The starting design was a 64-residue minibinder with three helices and a short C-terminal tail, set against dihydrofolate reductase.

Target: MIAAMANNRIIGKDNQMPWHLPADFAWFKRCTMGKPIVMGRKTYESIGRPLPGRLNIVISRDASLFIEGVTTVTSIEQAKQVAGDFDELMIIGGGTIYEFCLPQADSLYLTFIDADIEGDTQFPDWGDHWQIVEQEEYLKDDKNAYNMRFVCLEKV

Starting binder: GPREFSPEEVEELRRKFYEILEILHGPPEEPELRRFFRRMFEKALRLAEEEGKPNYVFKLLNPR

Backbone model:
């Protein structure tokens, strides 16, 4: 699973994710390139076009949903089937899909943004059965207004 | 509340918005991709002006 969050695990919803952080989008691209990516319909509507170099899979309860350049499925189990033989299937959001998929996740790719933002949606608490296998600090600069930490976690 | 942004604000927001779209989709070298960048920014700008908050243009860009 890949996600970005502010302090207290606040993630984007009605009034959040208004930040311009190109370094976080570069991290997202690095982590997802060449992998199957799985998203909810609202997340796809937000990106508006299939992301290049990745198999784009959209989960929707509408079995008749057709999107050019996208594989549509009705469940995560079907997403695994249509992805075929893969090393890693990347869950890119949103919030409902994160909650459903977290118990099954083997890896977390997290961005911690040092920002206090009011919001009503949180990334699920992943608990204490995870170990950090990689991390990188990114200090704020003229293009990125907040300090960030990029972390890869694996289930122990 | 709602407000229209100045031309200077709009150009700065466009530059930043396009920077992210180029990271996600690559440089807009083809007419179709250029039209997509334009339509996405126009939608984001309209939503941000409705709220009167310039930084709201970036809400549409979060793939997560």
């Amino acid at each position: 699973m890949i996600a970005a969050m502010a302090n207290n695990r606040i993630i984007g919803k009605d009034n959040q994710m208004p930040w311009h952080l190109p370094a976080d989008f570069a991290w997202f691209k690095r982590c997802t390139m060449g992998k199957p990516i799985v998203m909810g319909r609202k997340t796809y509507e937000s990106i508006g076009r299939p992301l290049p170099g990745r198999l784009n899979i959209v989960i929707s309860r509408d079995a008749s949903l057709f999107i050019e350049g996208v594989t549509t499925v009705t469940s995560i189990e079907q997403a695994k089937q249509v992805a075929g033989d893969f090393d890693e299937l990347m869950i890119i959001g949103g919030g409902t899909i994160y909650e459903f998929c977290l118990p099954q996740a083997d890896s977390l790719y997290l961005t911690f943004i040092d920002a206090d933002i009011e919001g009503d949606t949180q990334f699920p608490d992943w608990g204490d059965h995870w170990q950090i296998v990689e991390q990188e600090e990114y200090l704020k600069d003229d293009k990125n207004a907040y300090n960030m930490r990029f972390v890869c976690l694996e289930k122990v | 509340g709602p407000r229209e942004f100045s031309p200077e604000e709009v150009e700065e927001l466009r530059r930043k918005f396009y920077e992210i779209l180029e990271i996600l989709h690559g440089p807009p070298e083809e007419p179709e991709l250029r039209r997509f960048f334009r339509r996405m920014f126009e939608k984001a700008l309209r939503l941000a002006e409705e709220e009167g908050k310039p930084n709201y243009v970036f809400k549409l860009l979060n793939p997560r």

No binding was measured; all structures and effects described here came from computational prediction.

The binder's first helix lay along the target's His20, Pro22, Phe25 and Phe28. Its second helix met target Gly48 and Arg49, and its third covered the loop around target Pro18. The tail reached toward target Ile2, Ala3 and Asp24.

## Variant 1: Lys16Arg and Phe36Arg

With Lys16Arg and Phe36Arg, predicted engagement with the target faded sharply. Binder Lys16 had rested against target His20, and binder Phe36 against target Gly48 and Arg49. The variant could not be placed reliably, but a new positive charge beside that target arginine may have been repulsive.

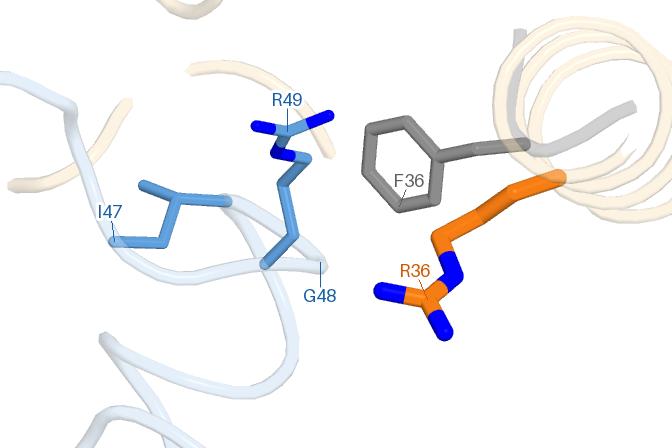
Phe36Arg near target Ile47, Gly48 and Arg49, with the old side chain gray, the new one orange and target residues blue. In every panel, a dashed line is a polar contact in that particular model; the description keeps to bonds found in a majority of the models.

## Variant 2: Ile20Phe and Asn62Leu

The Ile20Phe and Asn62Leu variant underperformed the running best in predicted binding. Binder Ile20 had nestled among target His20, Pro22 and Phe25, while binder Asn62 only grazed the target. A ring might crowd the isoleucine's site, though the uncertain pose left the cause open.

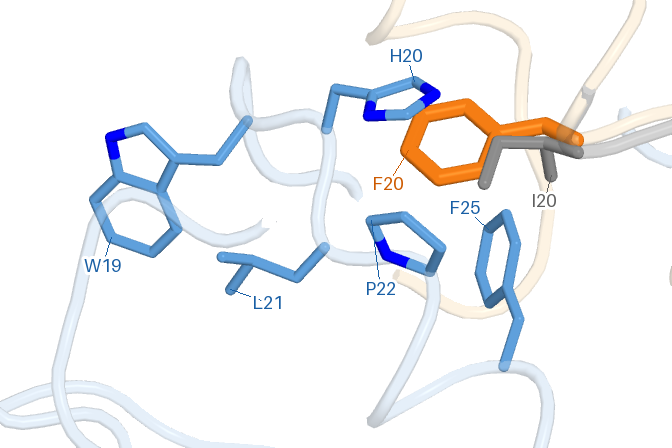
Ile20Phe beside target Trp19, His20, Pro22 and Phe25.

## Variant 3: His25Glu

His25Glu was predicted to reduce affinity greatly. Binder His25 had leaned against target Arg49, so glutamate might have formed a salt bridge, yet no dependable pose emerged. This lone substitution suggested that the histidine's shape or neutrality mattered more than an opposite charge.

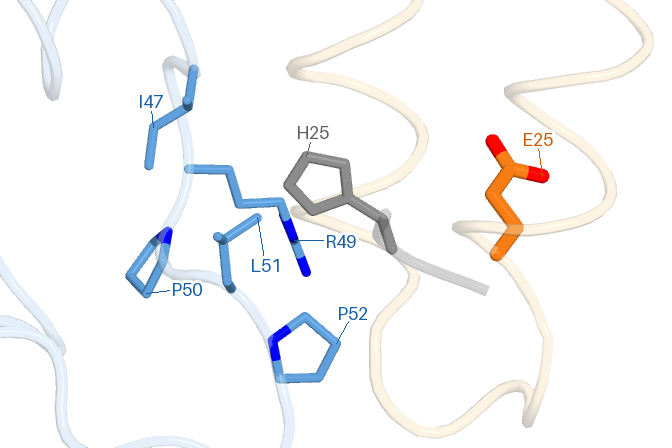
His25Glu near target Arg49 and Pro50, with the variant laid onto the earlier design's pose.

## Variant 4: Pro63Glu and Arg64Tyr

Pro63Glu with Arg64Tyr showed better predicted binding and became the running best. Binder position 63 traded contact with target Phe25 and Phe28 for a hydrogen bond to target Ser46. Binder position 64 gave up a salt bridge with target Asp24, and its new ring met target Phe25, Phe28 and Thr43. Binder Asn62 also gained a hydrogen bond to the backbone of target Trp19. The rearranged tail probably fitted better, but neither substitution could be credited alone.

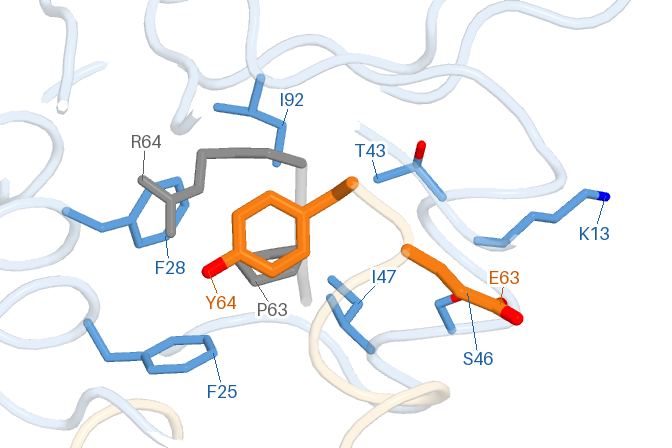
Pro63Glu and Arg64Tyr among target Phe25, Phe28, Thr43 and Ser46.

## Variant 5: Glu63Phe

With Glu63Phe, modelled recognition of the target was better, and the substitution was carried forward. The glutamate's hydrogen bond to target Ser46 gave way to a ring lodged among target Phe25, Phe28, Thr43 and Ile47. Binder Tyr64 moved off target Thr43 and gained target Ala3 and Ala4. Burying an aromatic group in this largely nonpolar pocket was apparently worth more than the polar bond.

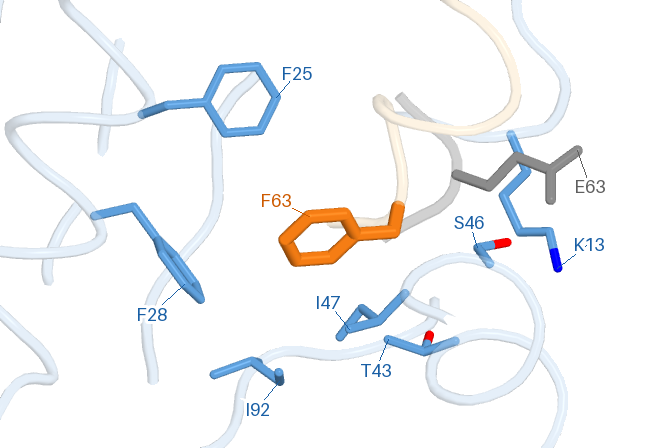
Glu63Phe among target Phe25, Phe28, Thr43, Ser46 and Ile47.

## Variant 6: Lys16Arg and Asn62Gly

Lys16Arg and Asn62Gly weakened predicted engagement. Binder Arg16 kept contact with target His20 and added hydrogen bonds to it. Binder Asn62, however, had bonded to the backbone of target Lys13 and Trp19, whereas glycine merely brushed target Gln16. Losing that anchor and loosening the tail seemed the likelier cause.

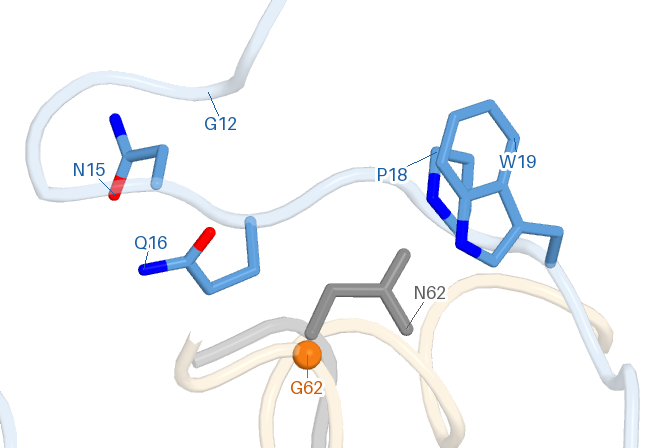
Asn62Gly near target Gly12, Gln16, Pro18 and Trp19.

## Variant 7: Pro7Glu and Tyr64Arg

The Pro7Glu and Tyr64Arg variant roughly paralleled the running best in predicted binding and was not kept. Binder position 7 made no lasting contact either way. Binder Arg64 lost the tyrosine's contacts with target Ala3, Ala4 and Phe25, but replaced its hydrogen bond to target Asp24 with a salt bridge. Charge pairing may have compensated for lost packing.

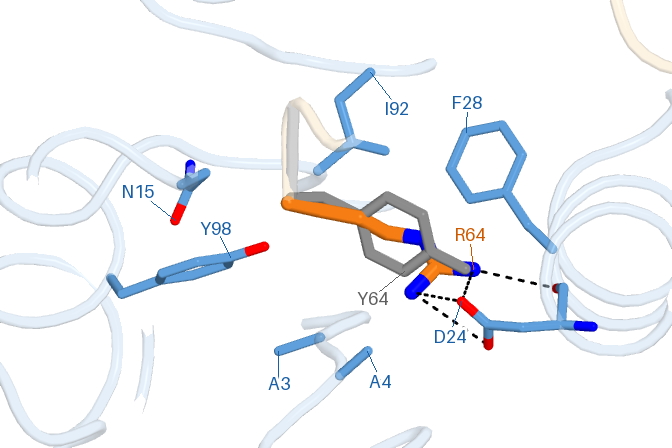
Tyr64Arg near target Ala3, Ala4, Asp24 and Phe28.

## Variant 8: Lys16Ala and Leu33Phe

Together, Lys16Ala and Leu33Phe were strongly affinity-reducing in the prediction. Binder Ala16 still touched target His20, and binder Phe33, like the leucine, lay against target Arg49. The binder's Ile23 and Leu24 lost target Lys29 and Leu51, respectively, but the contacts did not explain so large a drop.

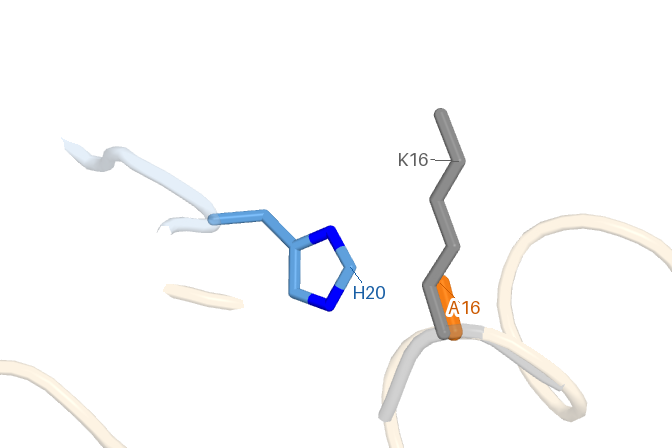
Lys16Ala beside target His20.

## Variant 9: Leu24Trp and Leu33Gln

Leu24Trp with Leu33Gln showed much poorer predicted binding. Binder Leu24 had fitted among target Phe25, Phe28 and Leu51, with its backbone bonded to target Arg54. Tryptophan lost both Phe28 and that bond, while binder Gln33 let go of target Arg49. Excess bulk at one site and lost nonpolar contact at the other could both have contributed.

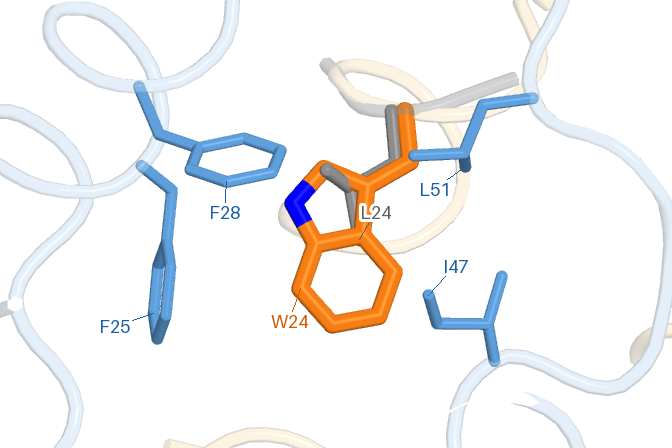
Leu24Trp among target Phe25, Phe28, Ile47 and Leu51.

## Variant 10: Met40Lys and Asn55Glu

With Met40Lys and Asn55Glu, predicted recognition improved, and both joined the running best. Binder Met40 had only skimmed target Ser46 and Ile47, whereas lysine hydrogen-bonded to their backbone. Binder position 55 stayed marginal, near target Pro18. Exposed carbonyls at a helix end suit a positively charged donor, making the lysine the more plausible contributor, although it was not tested alone.

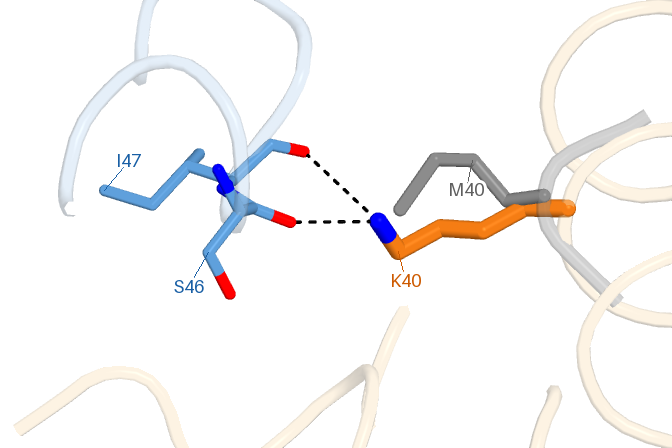
Met40Lys beside target Ser46 and Ile47.

## Variant 11: Glu55Asn and Lys59Pro

Glu55Asn and Lys59Pro greatly diminished predicted engagement. Binder Asn55 settled against target Pro18, but binder Pro59 lost the lysine's contacts with target Gln16 and Pro18. Binder Asn62 also lost its bonds to the backbone of target Met17 and Trp19. Proline lacks the backbone hydrogen a helix needs, so it may have distorted the third helix and displaced the tail.

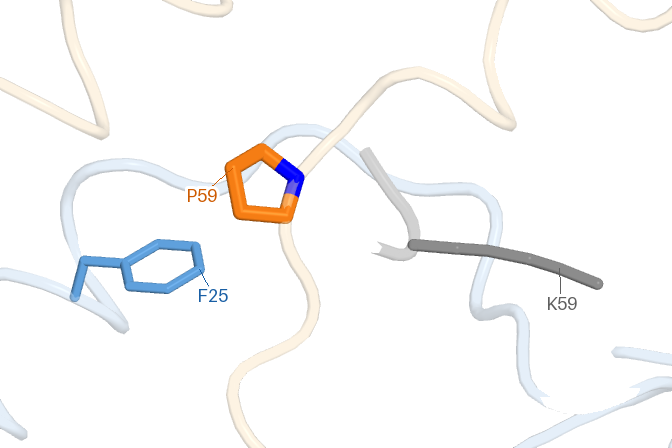
Lys59Pro near target Phe25, with the old binder laid onto the new pose.

## Variant 12: Glu55Met and Leu61Tyr

The Glu55Met and Leu61Tyr variant fell far below the running best in predicted binding. Binder position 55 remained peripheral, while binder Tyr61 pressed against target Phe25, which leucine had scarcely reached. Meanwhile, binder Asn62 lost target Met17, and binder Lys59 lost target Gln16. The larger ring may have gained its contact by shifting its neighbours.

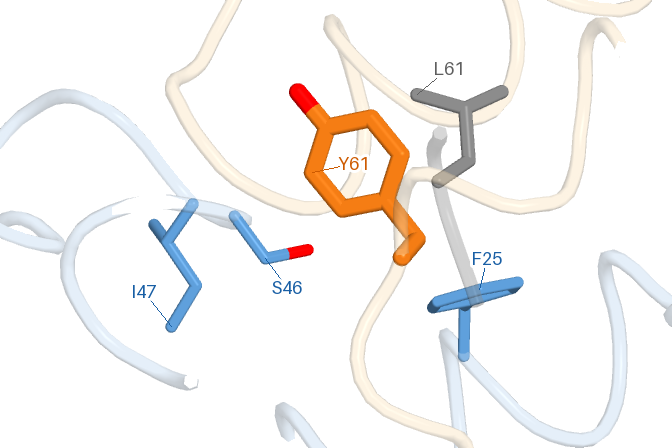
Leu61Tyr near target Phe25, Ser46 and Ile47.

## Variant 13: Glu19Lys and Phe36Met

Glu19Lys with Phe36Met brought a large predicted loss of affinity. Binder Glu19 had touched target Pro22 and formed a salt bridge with target Lys143; lysine did neither. Binder Met36 kept target Arg49 but lost Gly48. Repulsion between the lysines or removal of the flat ring could have been responsible.

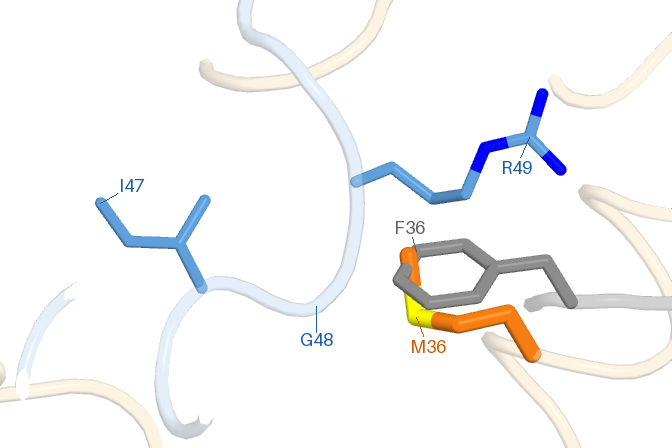
Phe36Met beside target Ile47, Gly48 and Arg49.

## Variant 14: Leu24Arg and Leu61Arg

Leu24Arg and Leu61Arg showed far poorer predicted binding. Both binder leucines had been near target Phe25, with Leu24 also meeting target Phe28 and Leu51. The variant's placement was unreliable, but bringing charges onto this nonpolar patch was probably costly.

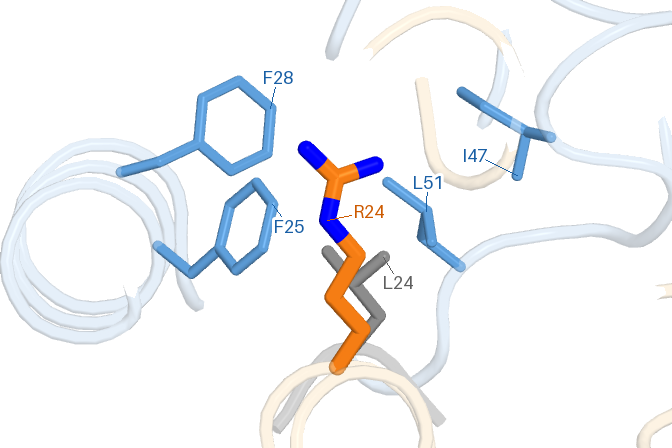
Leu24Arg among target Phe25, Phe28, Ile47 and Leu51.

## Variant 15: Lys16Leu and Lys59Phe

With Lys16Leu and Lys59Phe, modelled recognition was much poorer. Binder Lys16 had lain against target His20, and binder Lys59 against target Gln16 and Pro18. Flexible, charged side chains may suit these partly polar loop sites, but without a trustworthy pose the cause stayed unresolved.

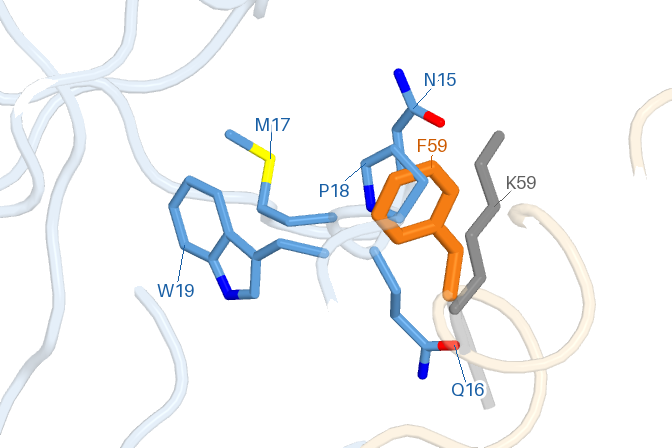
Lys59Phe near target Gln16, Met17 and Pro18, with the variant laid onto the earlier design's pose.

## Variant 16: Glu19Phe and Ile23Leu

With Glu19Phe and Ile23Leu, engagement likely remained steady according to the prediction, and the running best was unchanged. Binder Phe19 kept target Pro22 but lost the salt bridge to target Lys143. Binder Leu23 sat more loosely than isoleucine against target Pro22, Phe25 and Lys29. The salt bridge thus appeared dispensable, at least in this pairing.

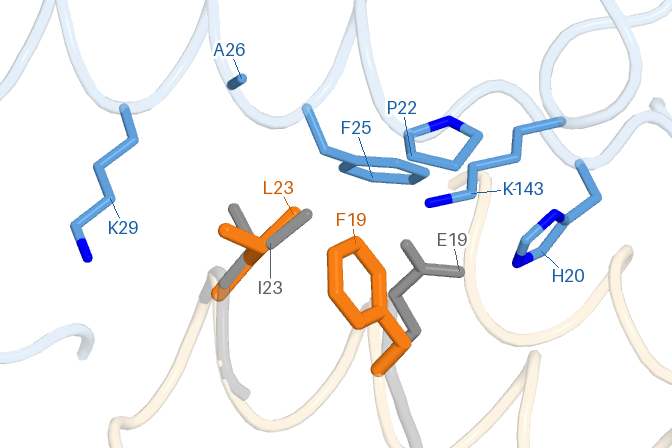
Glu19Phe and Ile23Leu near target Pro22, Phe25, Lys29 and Lys143.

## Variant 17: Lys40Ile and Phe58Leu

The Lys40Ile and Phe58Leu variant underperformed the running best in predicted binding. Binder Ile40 had no side-chain donor for the backbone of target Ser46 and Ile47. Binder Leu58 retained target Trp19 and His20 but lost the phenylalanine's contact with target Pro18. Either loss could have mattered.

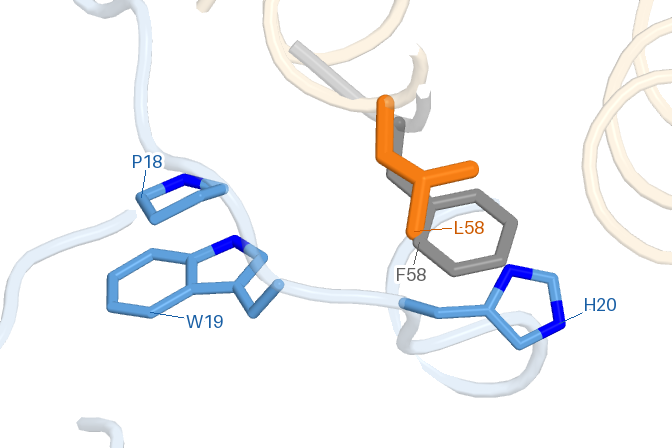
Phe58Leu beside target Pro18, Trp19 and His20.

## The resulting design

Variant 10 was the best overall, differing from the start by Met40Lys, Asn55Glu, Pro63Phe and Arg64Tyr. Its predicted binding was far better than the starting design's, and its interface was modelled with confidence.

Final binder: GPREFSPEEVEELRRKFYEILEILHGPPEEPELRRFFRRKFEKALRLAEEEGKPEYVFKLLNFY

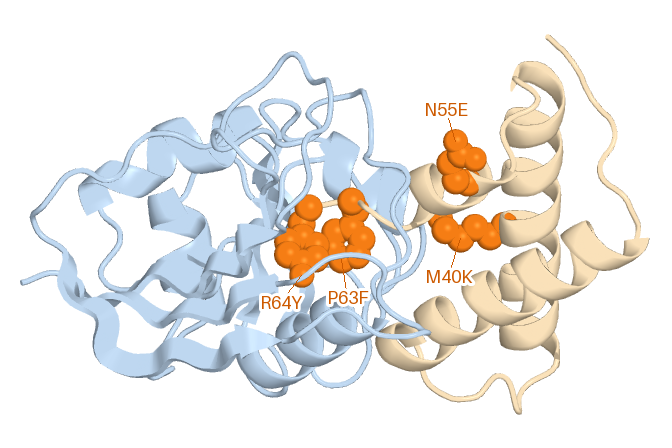
The whole final complex, with the target pale blue, the binder pale orange and side chains that differ from the start as orange spheres.

## What this target wants

The predictions favored nonpolar cover for the target's Phe25 and Phe28 region, using binder Ile20, Leu24 and, most clearly, an aromatic ring at position 63 reaching toward target Thr43 and Ile47. At binder position 64, tyrosine or arginine served, each bonding to target Asp24.

They also favored side-chain donors for exposed target backbone: binder Asn62 at target Met17 and Trp19, and binder Lys40 at target Ser46 and Ile47. The binder's His25, Leu33 and Phe36 were best left around target Arg49, and its Lys16, Phe58 and Lys59 along the loop from target Gln16 to His20.

The predictions argued against glutamate at binder position 25. More tentatively, since these came in pairs, they disfavored extra bulk at binder positions 20, 24 and 61, positive charge at 19, 24 and 36, and proline within the third helix.